# Design review: a minibinder against Acinetobacter ferric uptake regulation protein

The target was the ferric uptake regulation protein from Acinetobacter.

Target sequence: MESNNLEEVVLNILKKAKMRATLPRIHVVQTLIEADKEITAYEIERKVAQKNSKNVYISTIYSSLRALEMAGVIQRFKIGDQQAYYSIKKQNGSIRLYCEECEKTYLLDNDNIEKDILDISKTRNISIKSFSVFIQIKCEECMEKKQN

Starting binder sequence: EETIRIRLRNDGRLTIIISDDGDVTIVLKDDRVTISISIELDTRIAIIHIEEDGKPIRLYEIELPN

A model of the two together, with the target as the first chain:
Amino acid sequence: MESNNLEEVVLNILKKAKMRATLPRIHVVQTLIEADKEITAYEIERKVAQKNSKNVYISTIYSSLRALEMAGVIQRFKIGDQQAYYSIKKQNGSIRLYCEECEKTYLLDNDNIEKDILDISKTRNISIKSFSVFIQIKCEECMEKKQN
Amino acid sequence: EETIRIRLRNDGRLTIIISDDGDVTIVLKDDRVTISISIELDTRIAIIHIEEDGKPIRLYEIELPN
Repeated sequence: MESNNLEEVVLNILKKAKMRATLPRIHVVQTLIEADKEITAYEIERKVAQKNSKNVYISTIYSSLRALEMAGVIQRFKIGDQQAYYSIKKQNGSIRLYCEECEKTYLLDNDNIEKDILDISKTRNISIKSFSVFIQIKCEECMEKKQN
Repeated sequence: EETIRIRLRNDGRLTIIISDDGDVTIVLKDDRVTISISIELDTRIAIIHIEEDGKPIRLYEIELPN
């Protein structure tokens, strides 16, 4: 039981995705699992650097993120020219709110919206494999604060 | 078609890391500017990241031809 650790879980994820298990890829996936939320590449780089005596460079984080995204292990969301956020890919889908002004992300739990999305297949000849919805907002804190 | 000129100071450092798998990381750095380049062999993606005074100013993702 104690020999079953996060690294072993991550190696299995990479193996199932048919990916080469490079150290940067392992570190990125571990960090995203531990974060259990959407985070930026810079946050990933900081967290990896805190745990690792070897230098990890931001370009290596980005290349690993790209490979993981191409293989469907992680998902990426970005609005306009803002920083991209990354998380472990969820099977069904997710609905997120993003405040462009303070750059905070909120997970929206709304069964009605999810049902309506999934119900599209009932009236059309389609099969929904997954979905990702983000809603750009101005959050309550930013609405109360108009200036710096 | 885009040209970016960056002048490193005399105390700048160049670090080149070649992994056993053949992936390459190149870092050019002084006290203001960091240029980080990563080339990943199996995806053939090159990343170029440029940071000035701790703030990112450019990120390129380039798909290399075979």

Nothing was measured at the bench, and all structures and binding outcomes here are a model's predictions.

## Ile57 to Leu

The first candidate swapped binder Ile57, a strand 6 residue with no steady target contact, for leucine. As modeled, this appeared to leave binding about the same. Leucine made no lasting contact either, which probably explains the indifference. The starting sequence remained the working design.

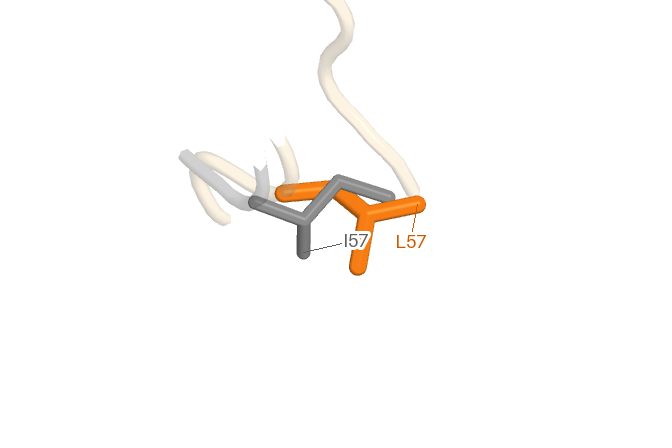
Binder Ile57 to Leu, with the old side chain gray and the new one orange; target residues, blue in close-ups, are too distant to appear here. These views use one predicted model apiece and draw its polar contacts as dashes; the text follows the consensus of the predictions, so the two can differ.

## Pro56 to Ser

Binder Pro56, which rested against target Tyr42 from strand 6, became serine. Relative to the working design, predicted binding deteriorated. Serine still touched Tyr42, while binder Ser38 moved its hydrogen bonding from target Ser63 to Ser59 and Thr60. The rigid, nonpolar proline ring may have suited the tyrosine better, and it stayed.

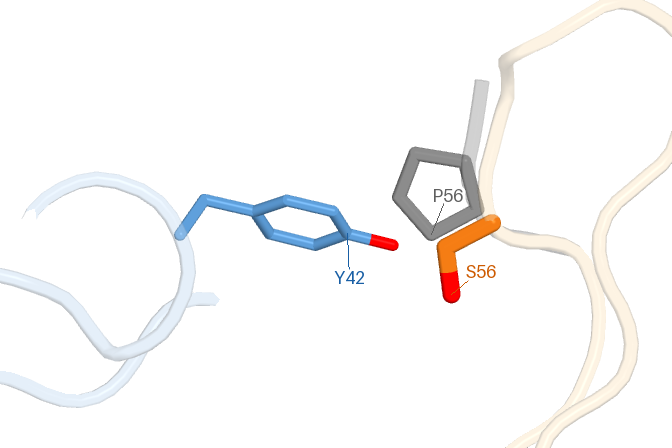
Binder Pro56 to Ser beside target Tyr42.

## Asp42 to His

Histidine replaced binder Asp42, a loop residue that formed salt bridges with target Arg20 and Arg25. The candidate's predicted affinity decreased sharply, and the swap was dropped. The model could not place the binder with confidence. A bulkier, mostly neutral histidine was probably a poor substitute for a carboxylate between positive charges.

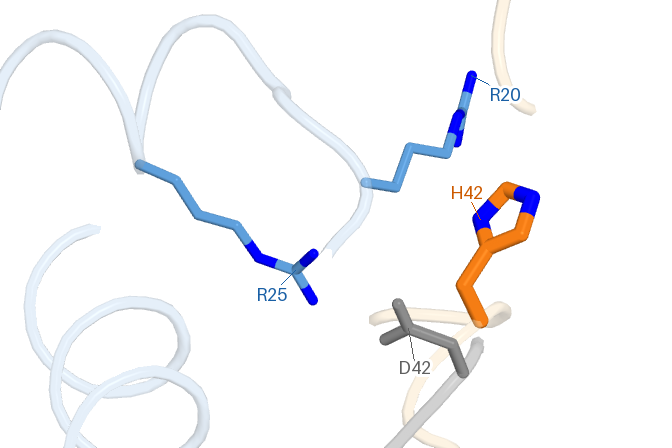
Binder Asp42 to His with target Arg20 and Arg25.

## Asp21 to Phe

Binder Asp21, which lay against target Arg20 from a loop and paired with its charge, became phenylalanine. The computed outcome against the working design was a large loss. No reliable binding arrangement emerged, and aspartate was retained. Losing the charge, adding a bulky ring, or both could have been responsible.

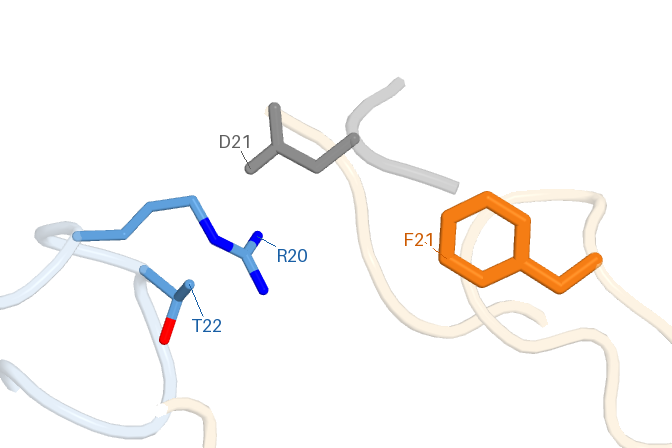
Binder Asp21 to Phe, overlaid on the earlier pose, with target Arg20 and Thr22.

## Asp42 to Trp, Ile47 to Ser and His49 to Tyr

This candidate combined binder Asp42 to Trp, Ile47 to Ser and His49 to Tyr. Asp42 had bridged target Arg20 and Arg25. On strand 5, Ile47 had covered target Ser59, Tyr62 and Ser63, while His49 had hydrogen-bonded to target Tyr42 and touched it along with Ile58 and Tyr62.

The candidate was predicted to lose much of its affinity and was set aside. Its placement was uncertain. Removing a charge and a nonpolar contact plausibly hurt, but the individual costs could not be separated.

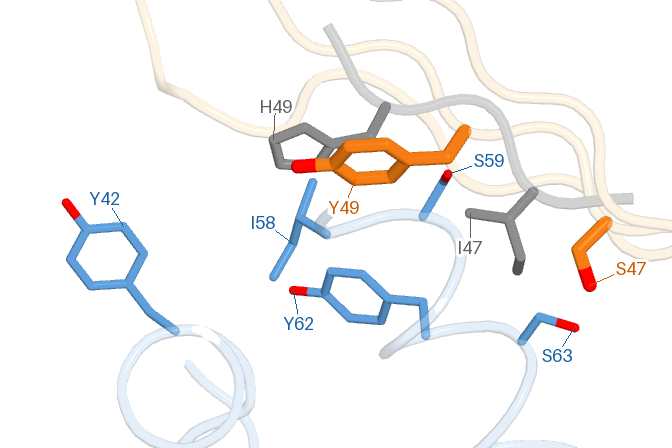
Binder His49 to Tyr and Ile47 to Ser with target Tyr42, Ile58, Ser59, Tyr62 and Ser63.

## Leu59 to Ile

Binder Leu59, on strand 6 against target Tyr62, became isoleucine. In the model, this appeared to impair binding, so leucine stayed. There was no dependable pose to inspect. Since these residues are isomers, shape was the likely issue: branching nearer the backbone may have fitted the tyrosine less well.

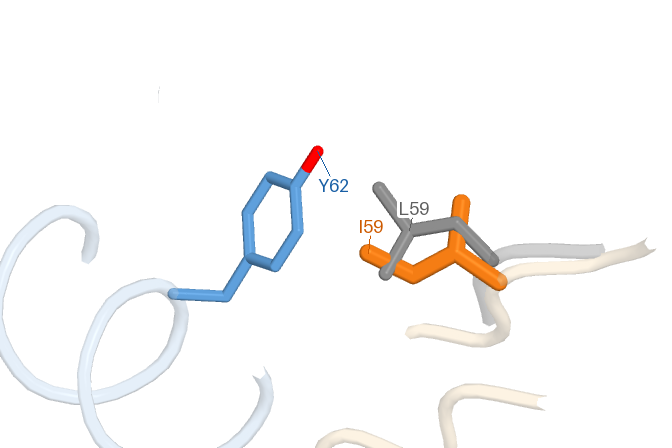
Binder Leu59 to Ile beside target Tyr62.

## Leu41 to Phe, Ile47 to Pro and Pro56 to Arg

Binder Leu41, a loop residue grazing target Arg20, became phenylalanine. Binder Ile47, over target Ser59, Tyr62 and Ser63, became proline, and binder Pro56, against target Tyr42, became arginine. Compared with the working design, predicted binding deteriorated severely, and no swap was kept. The binder found no convincing position. Proline lacks the backbone hydrogen used in strand pairing and may have disturbed strand 5, although its effect was not isolated.

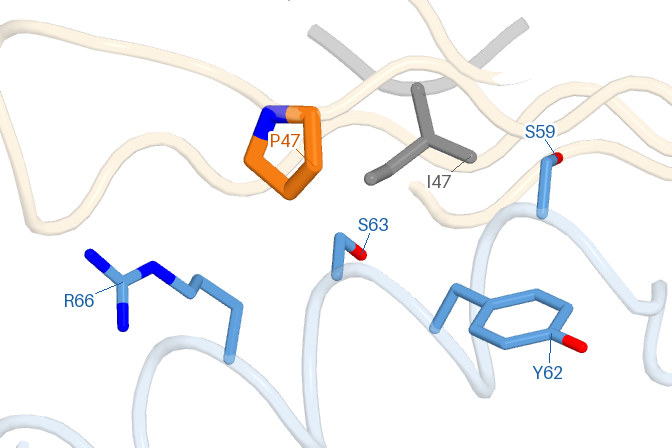
Binder Ile47 to Pro, overlaid on the earlier pose, with target Ser59, Tyr62, Ser63 and Arg66.

## Ile6 to Arg

Arginine replaced binder Ile6, which sat on strand 1 without a steady target contact. Predicted affinity increased, and this candidate became the working design. Arg6 did not engage the target steadily either, but a salt bridge appeared between binder Glu1 and target Lys54. The effect may have been indirect, as local contacts did not explain it.

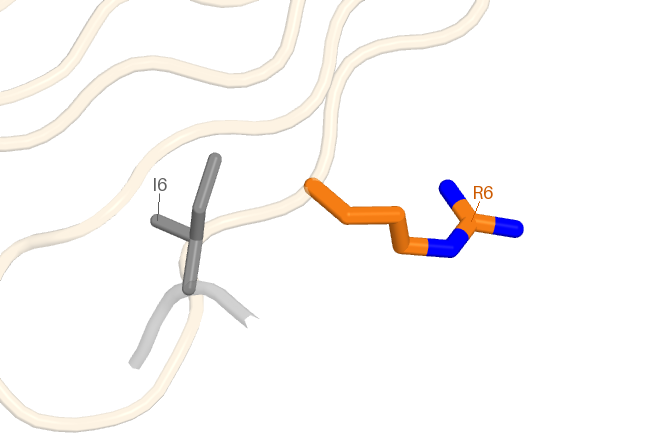
Binder Ile6 to Arg, with the old binder overlaid on the new pose and no target residue near enough to draw.

## Ile47 to Gln

Binder Ile47, reaching from strand 5 to target Ser59, Tyr62 and Ser63, became glutamine. Against the working design, the modeled result was a loss, and isoleucine stayed. Glutamine still met Tyr62 and Ser63 but no longer Ser59. A branched, nonpolar side chain probably covered this face of the target helix better than a flexible, polar one.

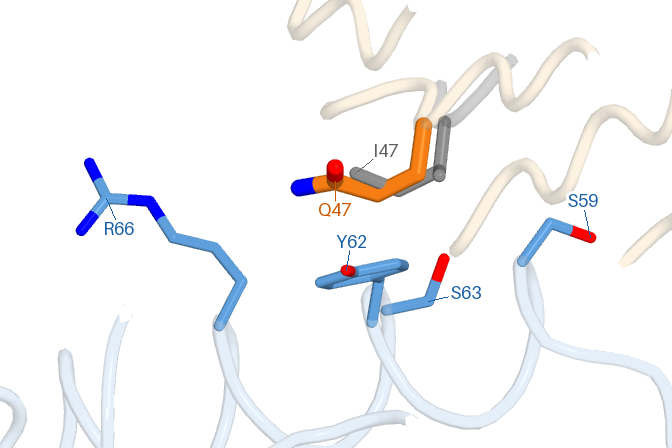
Binder Ile47 to Gln with target Ser59, Tyr62, Ser63 and Arg66.

## Glu40 to Asp

Binder Glu40, salt-bridged from strand 4 to target Arg25, was shortened to aspartate. The candidate was predicted to gain affinity, and the swap joined Arg6 in the working design. Asp40 kept the bridge, while binder Asp21 gained a backbone hydrogen bond to target Arg20 and contact with target Thr22. The shorter acid may have let the Asp21 loop settle closer.

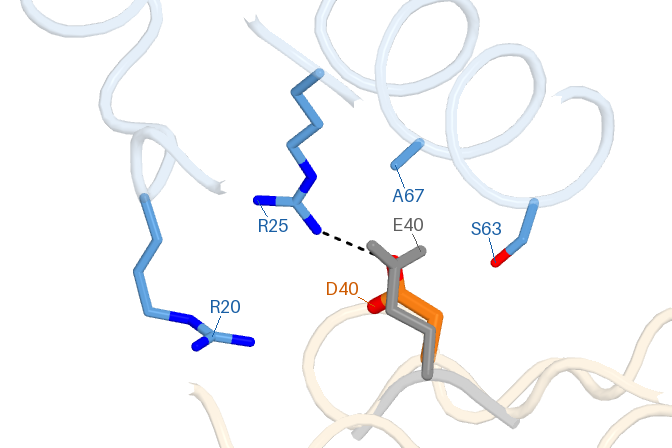
Binder Glu40 to Asp with target Arg20, Arg25, Ser63 and Ala67.

## Glu61 to Arg

Arginine replaced binder Glu61 on strand 6, which in the working design lay against target Arg66 in a salt bridge. When modeled, the charge reversal appeared to impair binding greatly and was discarded. No trustworthy complex resulted. The likely cause was that attraction to Arg66 had become repulsion.

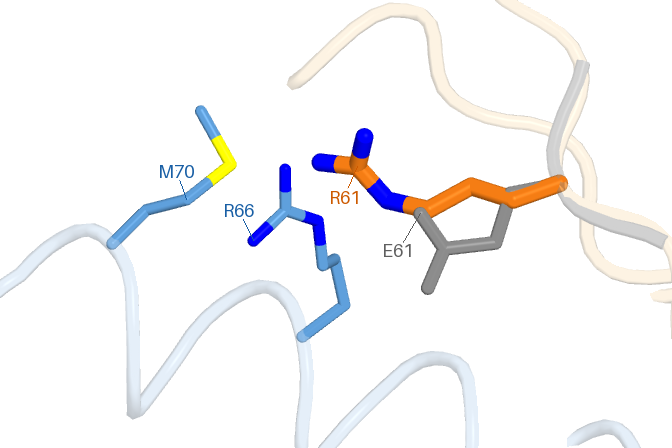
Binder Glu61 to Arg, overlaid on the earlier pose, with target Arg66 and Met70.

## Asp11 to Gly

Binder Asp11, on strand 2 with no regular target partner, became glycine. Relative to the working design, predicted binding persisted essentially unchanged. Glycine also lacked a partner, suggesting that this side chain mattered little to the interface. The working design stayed as it was.

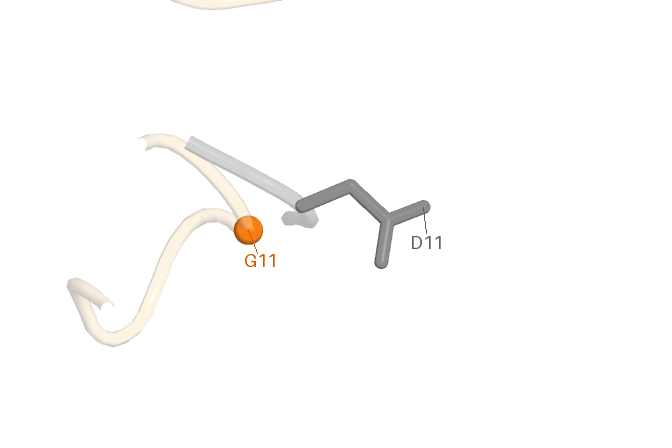
Binder Asp11 to Gly, with no target residue close enough to show.

## Ser38 to His, Thr43 to Met and His49 to Ser

Binder Ser38 on strand 4, hydrogen-bonded to target Ser59 and Thr60, became histidine. Binder Thr43, touching target Ala67 and Met70 from a loop, became methionine. Binder His49, against target Tyr42, Ile58 and Tyr62, became serine. Computed affinity decreased steeply, and the candidate was dropped.

His38 touched target Ser59, Thr60 and Ser63 and hydrogen-bonded to Thr60, and Met43 added contact with target Arg66. Ser49, however, only brushed target Ile58 and Ser59. Binder Ile17 and Thr25 left target Tyr57, binder Asp21 lost its bridge to target Arg20, and binder Glu51 approached the like charge of target Glu45. Binder Ser36 newly met target Tyr57, and binder Asp40 hydrogen-bonded to target Ser63. The pattern suggested a shifted interface with poorer tyrosine coverage, which could not be assigned to one swap.

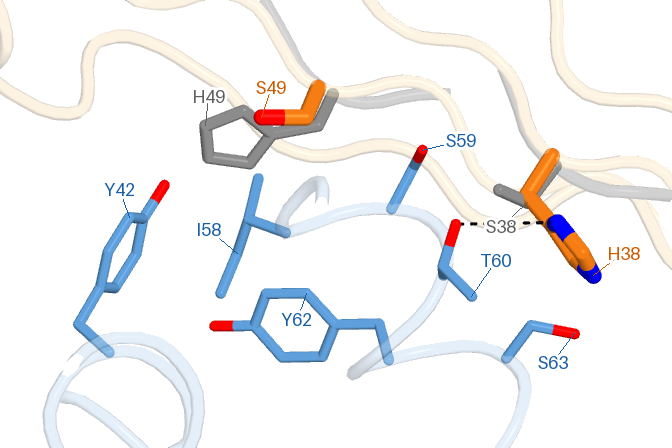
Binder Ser38 to His and His49 to Ser with target Tyr42, Ile58, Ser59, Thr60, Tyr62 and Ser63.

## Asp23 to Glu

Binder Asp23, paired from strand 3 with target Arg20, was lengthened to glutamate. The predicted outcome against the working design was a large loss, so aspartate stayed. The model offered no secure pose. With the charge preserved, the extra length may have disturbed the local fit or the binder's own structure.

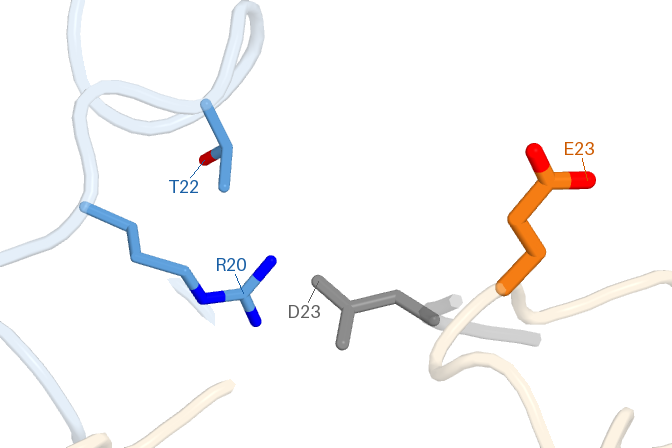
Binder Asp23 to Glu, overlaid on the earlier pose, with target Arg20 and Thr22.

## Ser36 to His

Histidine replaced binder Ser36, which hydrogen-bonded from strand 4 to target Ser59. The candidate was predicted to lose a great deal of affinity and was not kept. His36 leaned on target Tyr57, and the bond to Ser59 was gone. A small hydroxyl probably suited the start of this target helix better than a ring.

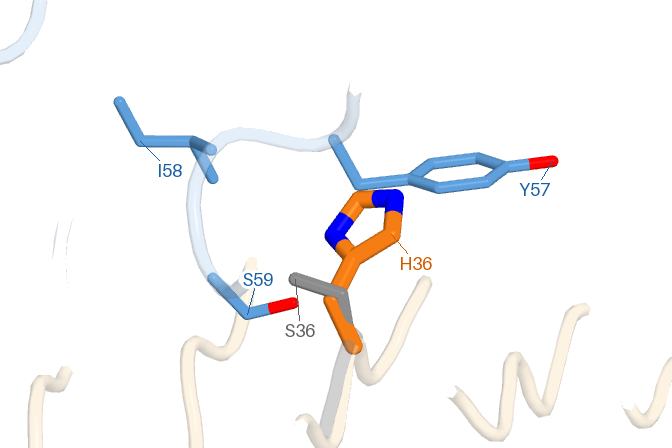
Binder Ser36 to His with target Tyr57, Ile58 and Ser59.

## Glu1 to Asp, Leu41 to Asp and Ile45 to Val

Aspartate replaced both binder Glu1, paired with target Lys54, and binder Leu41, which skimmed target Arg20. Valine replaced binder Ile45, on strand 5 against target Arg66. Modeled together, the swaps appeared to impair binding severely and were discarded. Without a reliable structure, the cause remained unclear. Adding an acid near Arg20 evidently did not guarantee a benefit.

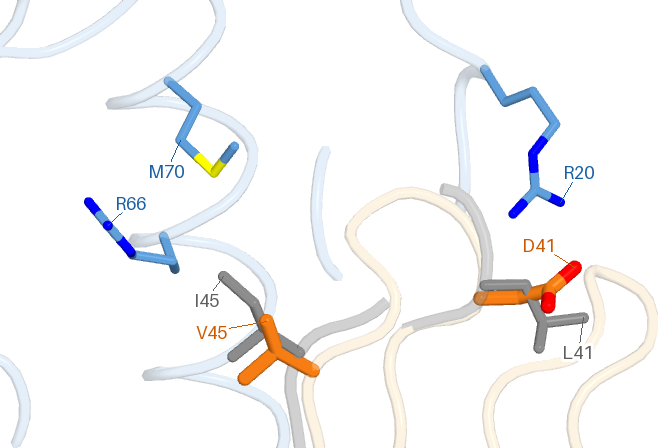
Binder Ile45 to Val and Leu41 to Asp, overlaid on the earlier pose, with target Arg20, Arg66 and Met70.

## Ile17 to Val, Asp21 to Lys and Val27 to Asn

Binder Ile17 and Val27, touching target Tyr57 from strands 2 and 3, became valine and asparagine respectively. Binder Asp21, engaged with target Arg20 and Thr22, became lysine. Relative to the working design, computed binding deteriorated greatly, and nothing was carried forward. The binder's position was unresolved. Lysine may have been repelled by Arg20, but reduced nonpolar contact with Tyr57 could also have contributed.

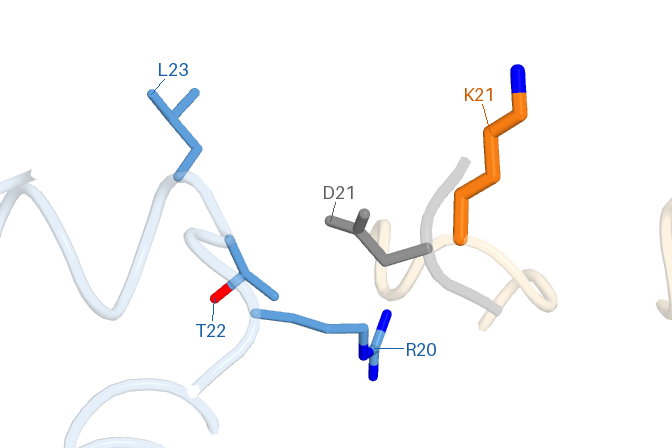
Binder Asp21 to Lys, overlaid on the earlier pose, with target Arg20, Thr22 and Leu23.

## Ile47 to Thr, Pro56 to Glu and Leu59 to Ile

This candidate joined binder Ile47 to Thr, Pro56 to Glu and Leu59 to Ile. Ile47 had covered target Ser59, Tyr62 and Ser63, Pro56 had met target Tyr42, and Leu59 had met target Tyr62. Predicted affinity decreased sharply, and the working design stood. No credible pose emerged. Leu59 to Ile had already hurt alone, as had other swaps at positions 47 and 56, so several packing defects may have accumulated.

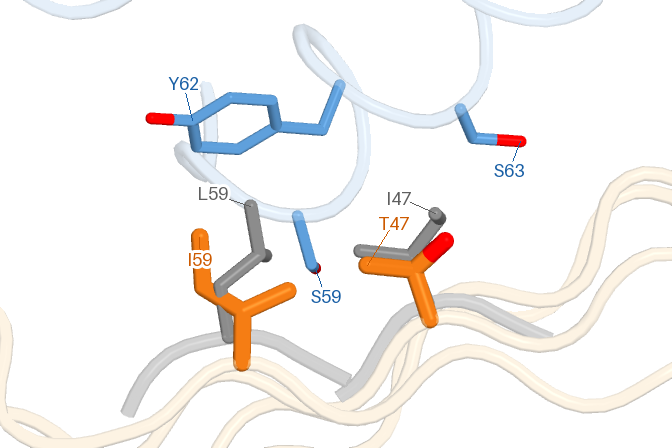
Binder Ile47 to Thr and Leu59 to Ile, overlaid on the earlier pose, with target Ser59, Tyr62 and Ser63.

## Asp11 to Gly, Val27 to Tyr and Leu41 to Ala

Binder Asp11, without a steady contact, became glycine. Binder Val27, against target Tyr57, became tyrosine, and binder Leu41, grazing target Arg20, became alanine. The predicted outcome against the working design was a gain, and all three swaps were adopted.

Gly11 still had no steady partner, Tyr27 lay against target Tyr57, and Ala41 only brushed target Arg20. Binder Asp23 lost its salt bridge to that arginine. Contact between the aromatic rings was a plausible benefit, particularly as Asp11 to Gly had been neutral alone, but the smaller residue at position 41 could also have helped.

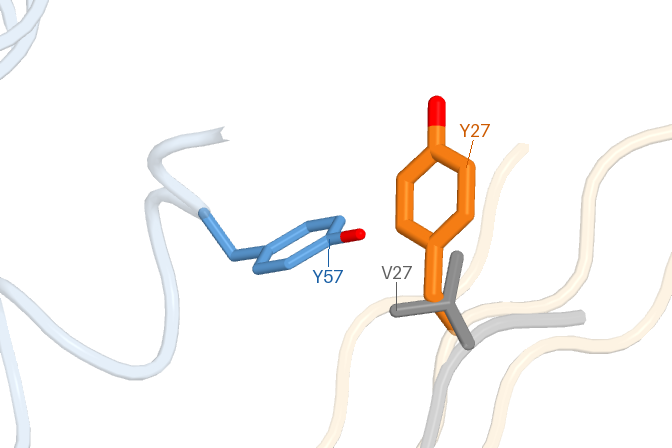
Binder Val27 to Tyr beside target Tyr57.

## Ile6 to Arg, Asp11 to Gly, Val27 to Tyr, Glu40 to Asp and Leu41 to Ala together

The best design carried these five swaps. It was predicted to bind far better than the start, with a confidently modeled interface.

Final binder sequence: EETIRRRLRNGGRLTIIISDDGDVTIYLKDDRVTISISIDADTRIAIIHIEEDGKPIRLYEIELPN

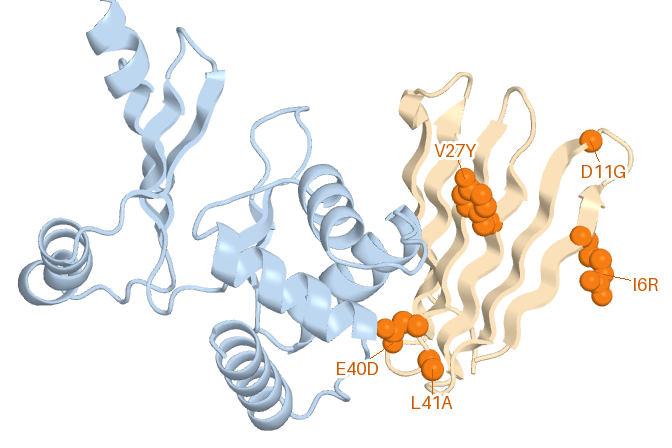
The whole final complex, with the target pale blue, the binder pale orange and side chains that differ from the start as orange spheres.

The predictions favored acids facing the target's arginines: binder Asp42 with Arg20 and Arg25, binder Asp40 with Arg25, binder Asp21 near Arg20, and binder Glu61 with Arg66. Length mattered too. Aspartate outperformed glutamate at binder positions 23 and 40, even though the Asp23 salt bridge was absent from the final model.

They also favored nonpolar or ring-shaped side chains over the target's tyrosines. Binder Ile17 and Tyr27, helped by Thr25, covered target Tyr57. Binder His49 and Pro56 met target Tyr42, and binder Ile47, His49 and Leu59 met target Tyr62. Small hydroxyls on binder Thr25, Ser36 and Ser38 supplied hydrogen bonds to the patch formed by target Ser59 and Thr60.

The predictions argued against giving up the acids at binder positions 21, 42 and 61, or placing histidine at 36, glutamine at 47, serine at 56 or isoleucine at 59. Swaps seen only in combination remained individually unresolved. Overall, they favored a binder with acids of suitable reach at the arginines, close packing over the tyrosines, and small polar residues where its sheet met the start of the target helix.